User: The starting design is a 66-residue minibinder against Immunity protein 22 from Bacillaceae. How does it sit on the target?

Target: MEKQGMVSIWLGNIKTQNQLEKYVNLTYDEDGESIPSKFFVDFSIDMDETDEDFIEKAVLEEKSDNISALLEGCSYEEIILPKIRGYVNVNKLYNAVILIYNFEYEDLVNSFEDFDYITSTSYLQ

Starting design: RSEPERLFELFKELFERGDYKKLNELAAQFPNSTFEFREDSGGVLVAKFRENGTFDRFVDRPRPDQ

Predicted structure:
């Protein structure tokens, strides 16, 4: 659901930045209407509840099971990390991160292929 | 093209090819550096390097914070 001040977080594995963009980024038909990406379809995300300007992605050179390392360099990491490190249990190696700001995912799909929904939390103080 | 833009495009190309050995060899010249590239769409692609001069990651922010 669209929700100001919330961020939803996925972690996963993917080989390249281009592949992550292809997996996540919306496309548009000839009439200018948004076409959901495979990521949106896989996790049953309603595009009308999101804003493409608030979708952030990252690909790390090296896989990690450390949530602080995974979120380093992402927007608002200094606010997000203290809120989640006490209850988020990362026990897989990941190299990719997807964040959707101003959106609270209702965890309809916990995992699909190489991506896992992790949590939603506040990114505003 | 400015020198920072030429370097960013080189980092991006090496990463997209998966040539991490060459990427880290080049990155050793720029320890603890961050490069930002503003795309025509208005989004920002960031390349980040660790303090020890190895490549760390790309971050894709489709819109800069204001």
């Amino acid at each position: 659901m669209e929700k100001q001040g919330m961020v939803s977080i996925w972690l996963g594995n993917i080989k390249t930045q281009n592949q992550l963009e292809k997996y996540v980024n919306l496309t548009y038909d000839e009439d200018g209407e948004s076409i959901p990406s495979k990521f949106f379809v896989d996790f049953s995300i309603d595009m009308d509840e999101t804003d493409e300007d608030f979708i952030e992605k990252a690909v790390l050179e090296e896989k990690s099971d450390n949530i602080s390392a995974l979120l380093e360099g992402c927007s608002y990491e200094e606010i997000i990390l203290p809120k989640i490190r006490g209850y988020v249990n990362v026990n897989k190696l990941y190299n990719a991160v997807i964040l959707i700001y101003n959106f609270e995912y209702e965890d309809l799909v916990n995992s699909f292929e190489d991506f896992d929904y992790i949590t939603s939390t506040s990114y505003l103080q | 093209r400015s020198e920072p833009e030429r370097l960013f495009e080189l980092f991006k190309e090496l990463f997209e090819r998966g040539d991490y050995k060459k990427l880290n060899e080049l990155a050793a010249q720029f320890p603890n550096s961050t490069f930002e590239f503003r795309e025509d769409s208005g989004g920002v692609l960031v390349a980040k390097f660790r303090e020890n001069g190895t490549f760390d990651r790309f971050v894709d922010r489709p819109r800069p914070d204001q």

Advisor: Its third strand pairs with a target strand, with backbone hydrogen bonds from binder D56, F58 and D60 to target E61, V59 and K57. Its first helix rests F15 and E16 against the target around Q17 and N18. All structures and outcomes here are computed, with nothing measured in a lab. Each trial edits the current lead, initially this design, and only improvements carry forward.

User: Describe the change in predicted affinity from F58V.

Advisor: Predicted affinity falls. Binder F58 lies mid-strand against target Q17, and with valine there is no reliable bound pose. The smaller side chain probably cannot cover the same surface.

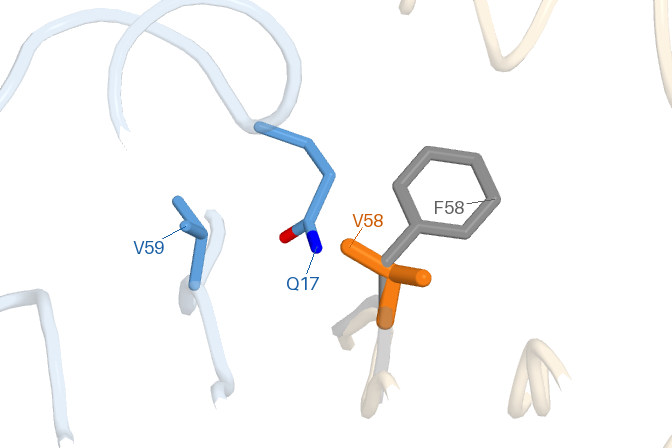
F58V is shown with the old side chain gray, the new one orange, and target Q17 and V59 blue. Each close-up shows one of several predicted models, with close polar atoms joined by dashes; a bond that most other predictions lack is treated as absent in the text.

User: Would V59K be a gain or a loss?

Advisor: A predicted loss. Binder V59 touches target E56 from the pairing strand, while the lysine variant cannot be placed with confidence. Despite the nearby acid, a compact, strand-favoring residue may fit better.

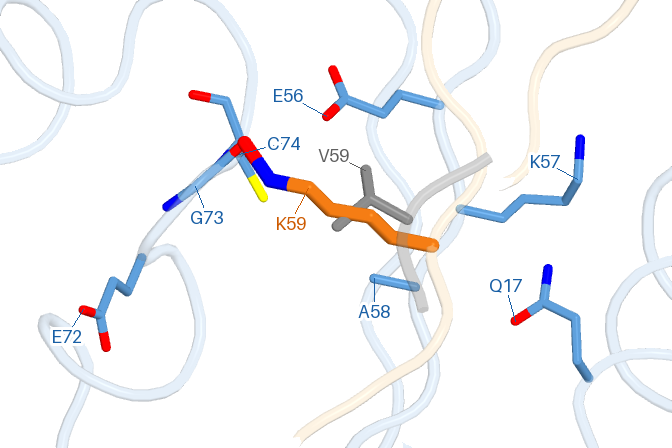
V59K is shown near target E56, K57 and A58.

User: Is the R57M variant predicted to lose affinity?

Advisor: Yes, modelled affinity is lost. Binder R57 lies against target L60 and E72 and hydrogen-bonds to the backbone of target A69, L70 and E72. Methionine cannot donate those bonds, which may explain why its pose is uncertain.

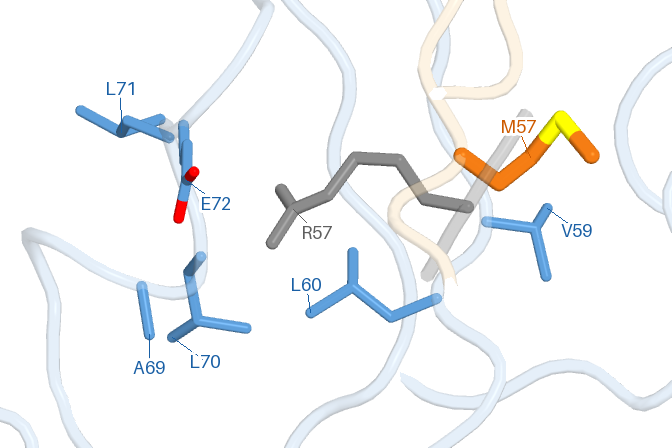
R57M is overlaid on the earlier pose beside target L60, A69, L70 and E72.

User: Does F55T improve recognition of the target?

Advisor: No, predicted recognition worsens. Binder F55, in the loop before the pairing strand, leans on target E61. Threonine yields no dependable complex, perhaps because it offers much less packing surface.

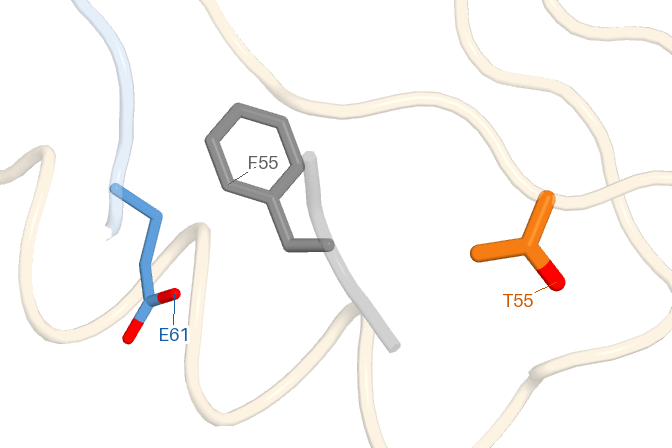
F55T is overlaid on the earlier pose beside target E61.

User: Would R61V be expected to mature affinity?

Advisor: No, it erodes predicted affinity. Binder R61, at the end of the pairing strand, hydrogen-bonds to the backbone of target G73. Valine leaves the docking unresolved, plausibly because its side chain has neither the reach nor a donor.

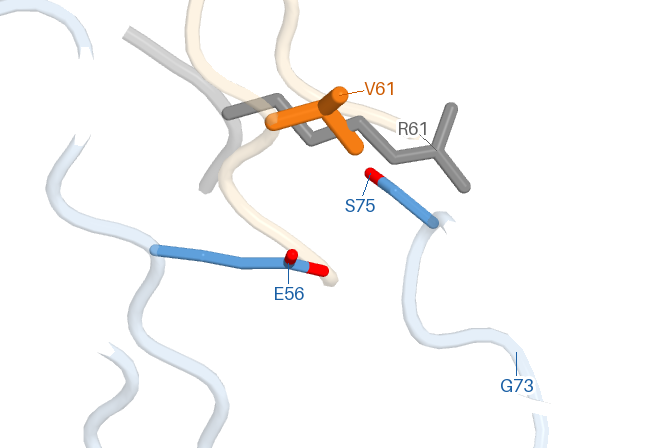
R61V is shown with target E56, G73 and S75.

User: What would you expect R57F to do to binding strength?

Advisor: Probably weaken it, according to the prediction. No convincing pose emerges. As with methionine, hydrophobic bulk seems a poor substitute for arginine's hydrogen bonds to the target backbone.

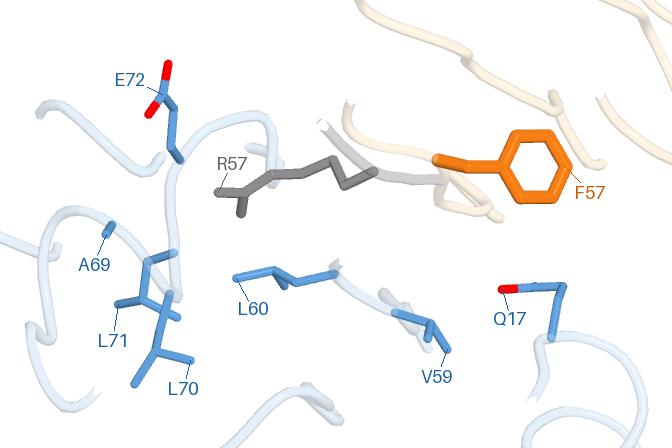
R57F is overlaid on the earlier pose near target L60, A69, L70 and E72.

User: How does predicted affinity change with D56G?

Advisor: Predicted affinity falls. Binder D56 pairs with the backbone of target E61 but sits near the like-charged target E72. Glycine removes that charge, yet the placement becomes unreliable, possibly because its flexibility loosens the strand.

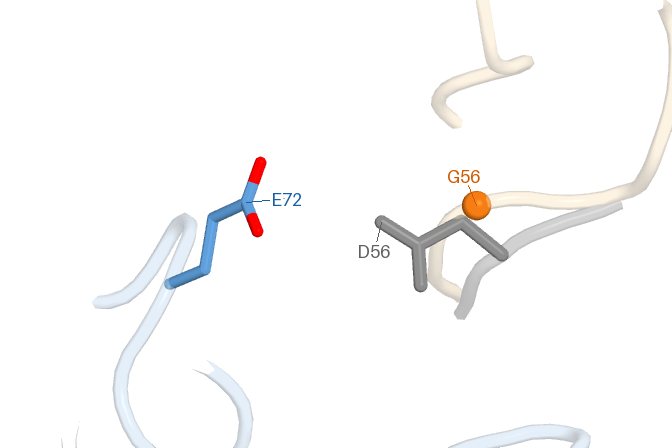
D56G is overlaid on the earlier pose beside target E72.

User: Is E16Q a gain or a loss?

Advisor: A loss, as modelled. Binder E16 touches and hydrogen-bonds to target N18, whereas the glutamine variant has no clear pose. The two side chains have similar shapes, which suggests that the negative charge matters.

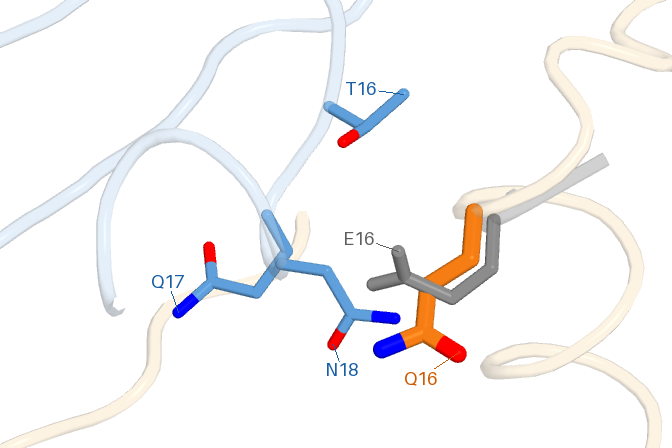
E16Q is overlaid on the earlier pose by target T16, Q17 and N18.

User: Does the R61P variant lose predicted affinity?

Advisor: Yes, computed affinity drops, and the complex is poorly defined. Proline cannot reproduce arginine's side-chain bond to target G73, and its ring may also distort the end of the binder strand.

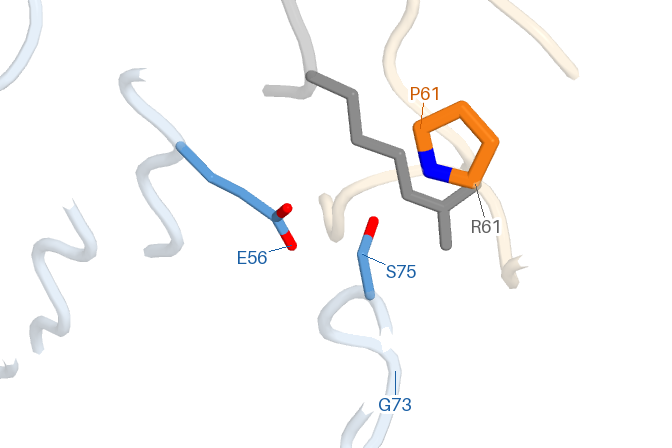
R61P is overlaid on the earlier pose near target E56, G73 and S75.

User: Does K48G confer better recognition?

Advisor: No, recognition is predicted to worsen. Binder K48, on the second strand, only grazes target E72 and G73, so its contacts hardly explain the variant's uncertain pose. Glycine may destabilize the binder's sheet.

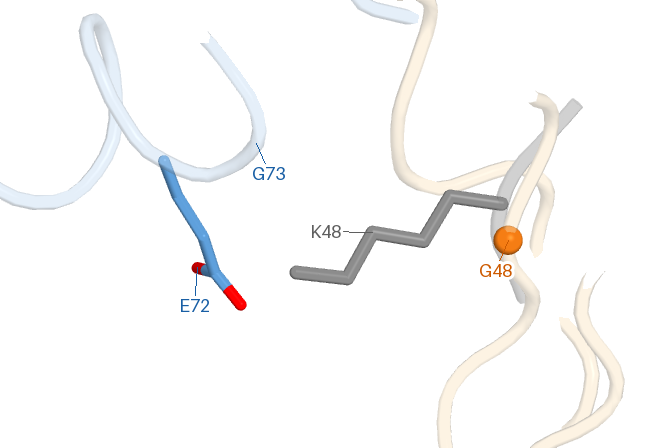
K48G is overlaid on the earlier pose beside target E72 and G73.

User: Is E16R predicted to be affinity-maturing?

Advisor: No, it erodes modelled affinity. The glutamate that bonds to target N18 becomes a longer, positive residue, and no trustworthy pose results. Together with E16Q, this points to a preference for an acid.

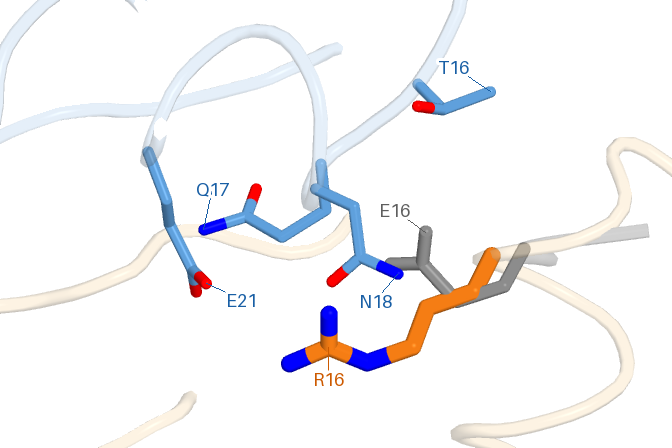
E16R is overlaid on the earlier pose near target Q17, N18 and E21.

User: What should R61K do to binding strength, if anything?

Advisor: It is predicted to strengthen it. Binder K61 keeps the hydrogen bond to the backbone of target G73 and adds packing against target E56. Unlike valine or proline, lysine retains reach and positive charge, and its slimmer tip may fit better than arginine's. R61K joins the current lead.

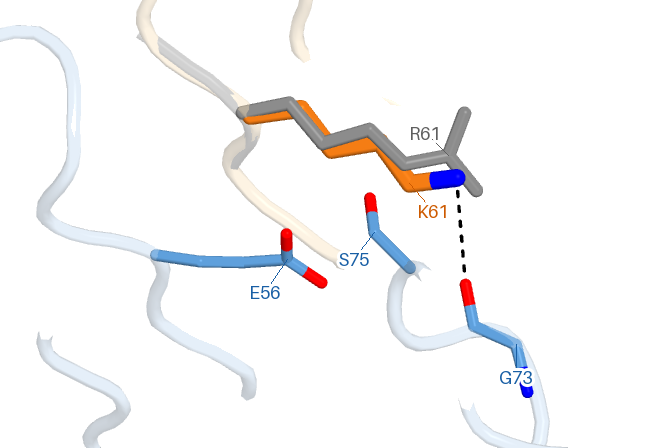
R61K is shown with target E56, G73 and S75.

User: Describe what E39S does to predicted affinity.

Advisor: Predicted affinity holds about steady. Binder E39, on the first strand, sits near the like-charged target E21. Serine makes no lasting target contact, while binder P62 gains one with target D53. The repulsion apparently costs little, and the edit is not kept.

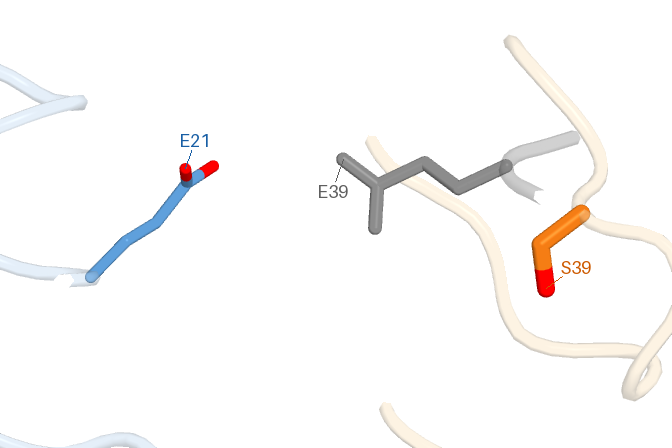
E39S is shown with target E21.

User: Would E16D be a gain or a loss?

Advisor: A predicted gain. Where glutamate met target N18, binder D16 nestles against target T16 and Q17 and hydrogen-bonds to the backbone of target Q17 and N18, although binder L45 loses touch with target Q17. The shorter acid probably caps the start of the target helix, where exposed backbone NH groups favor negative charge. E16D carries forward.

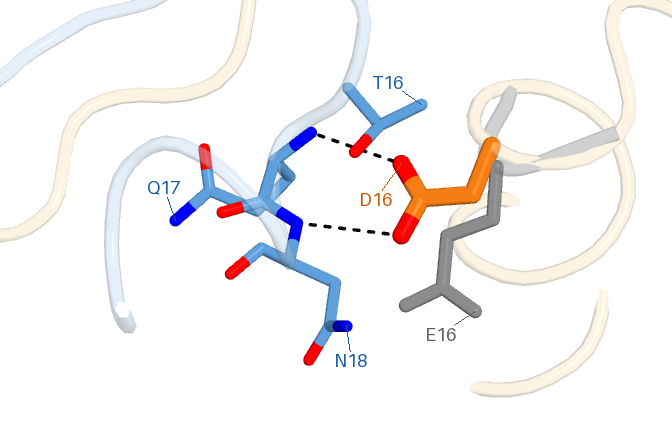
E16D is shown with target T16, Q17 and N18.

User: Is the D65L variant expected to lose affinity?

Advisor: No, it gains a great deal of predicted affinity. Binder D65, in the tail, has no stable target contact, but leucine packs among target F54, Y76, Y101 and Y123. Covering this aromatic patch with a nonpolar side chain likely drives the gain. Elsewhere, binder K48 trades its contact with target G73 for a salt bridge to target E72, and binder E39 no longer sits close to target E21. The current lead takes on D65L.

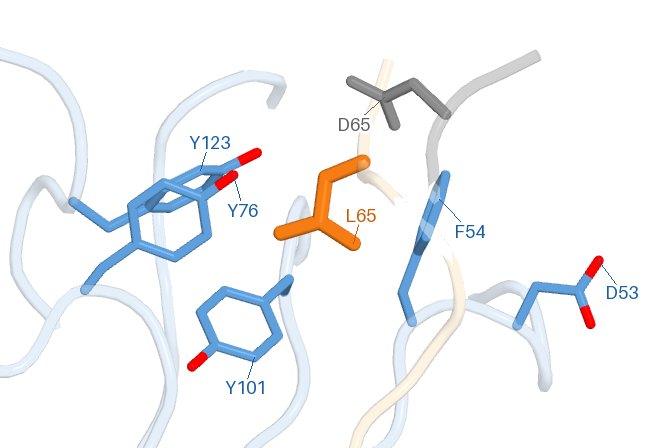
D65L is shown with the old binder overlaid on the new pose, among target F54, Y76, Y101 and Y123.

User: Does G43R improve recognition?

Advisor: No, predicted recognition is essentially unaffected. Binder G43, on the second strand, makes no consistent contact. Arginine hydrogen-bonds to the backbone of target D53 and I55 but approaches the positive target K57. Binder L65 and Q66 gain backbone hydrogen bonds to target Y76, while binder P62 and R63 lose packing against target F54 and D53, respectively. These changes may cancel out, and the current lead keeps glycine.

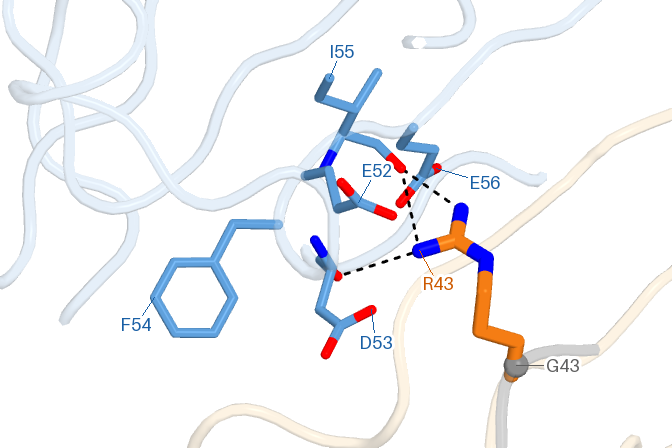
G43R is shown near target D53, F54 and I55.

User: Would F58L count as affinity-maturing in the predictions?

Advisor: No, it sharply erodes predicted affinity. Leucine keeps the backbone pairing and the contact with target Q17 but loses the ring's packing against target V59. Binder K12 also loses its contacts with target Q17 and E21, and binder D16 its bond to the backbone of target Q17. Given the F58V result too, the ring may help seat both strand and helix.

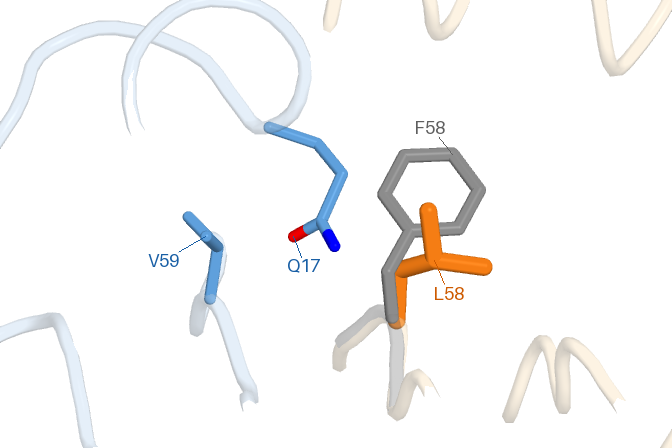
F58L is shown with target Q17 and V59.

User: What would you expect D16N to do to binding strength?

Advisor: Weaken it greatly, by the prediction. Asparagine keeps the bonds to the backbone of target Q17 and N18, shifts packing from Q17 to N18, and even adds a hydrogen bond to the latter. The contacts alone do not explain the drop. Lost negative charge is the likely cause, consistent with E16Q and E16R.

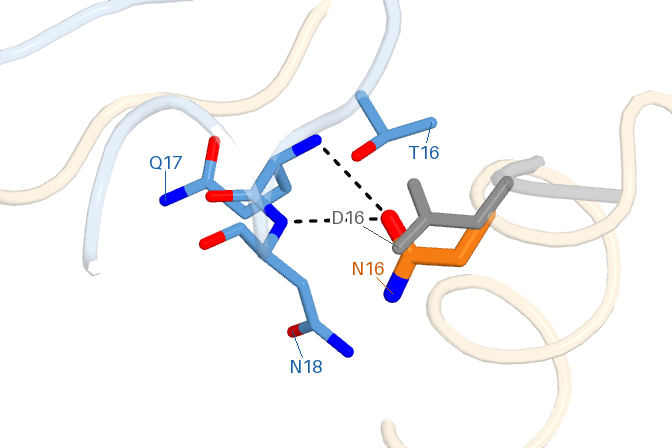
D16N is shown with target T16, Q17 and N18.

User: Describe the change in predicted affinity from K48T.

Advisor: Predicted affinity falls steeply. Binder K48 forms a salt bridge with target E72, whereas threonine makes no persistent contact. Binder R57 picks up a bridge to that glutamate and binder D56 is no longer close to it, but binder K61 loses its packing against target E56, and binder F15 shifts from target Q17 to L60. Since glycine also fares poorly, a long, positive side chain seems to matter here.

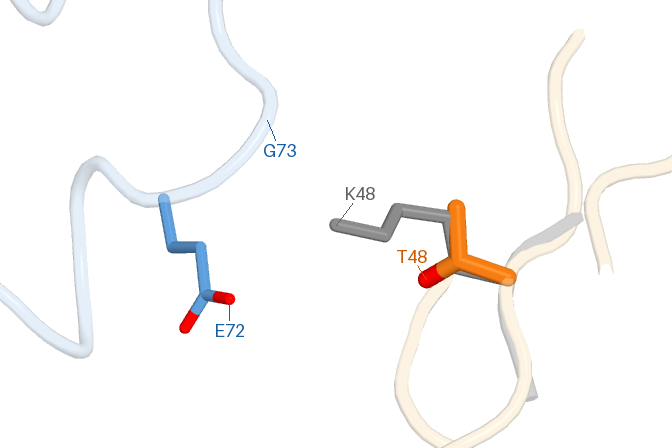
K48T is shown with target E72 and G73.

User: Which design ranks best overall, and what does this target want from a binder?

Advisor: The best carries R61K, E16D and D65L. It ranks far above the start, and its interface is predicted with confidence.

Final design: RSEPERLFELFKELFDRGDYKKLNELAAQFPNSTFEFREDSGGVLVAKFRENGTFDRFVDKPRPLQ

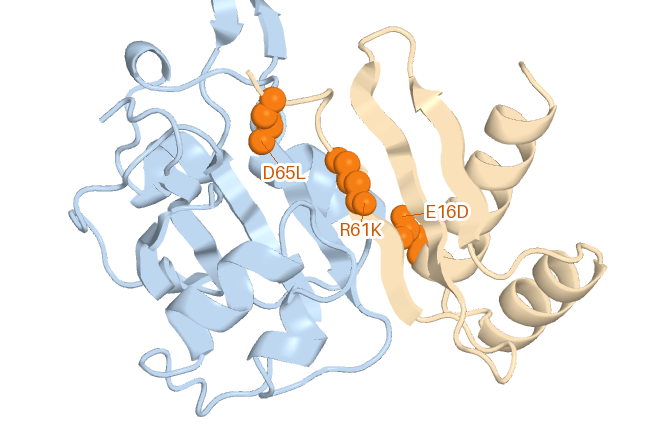
The final complex is shown with the target pale blue, the binder pale orange, and side chains that differ from the start as orange spheres.

The predictions favor a binder strand paired with target K57 through E61. Along the binder strand, they prefer arginine at 57 to bond with the target backbone, phenylalanine at 58 to cover target Q17 and V59, valine over lysine at 59, and lysine at 61 to reach target E56 and G73.

Around that strand, they favor a short acid at binder position 16 against the start of the target helix, and leucine at 65 on the target's aromatic patch, the edit with the largest predicted gain. The target's acidic loops are met by binder K48 at E72, binder F55 at E61, and the unvaried binder R50 at E61 and E62.

On the binder, the predictions disfavor neutral or positive residues at 16, hydrophobic replacements at 57 and 61, smaller side chains at 48, 55 and 58, and glycine at 56. Extra hydrogen bonds or relief of a peripheral repulsion do not necessarily improve predicted binding.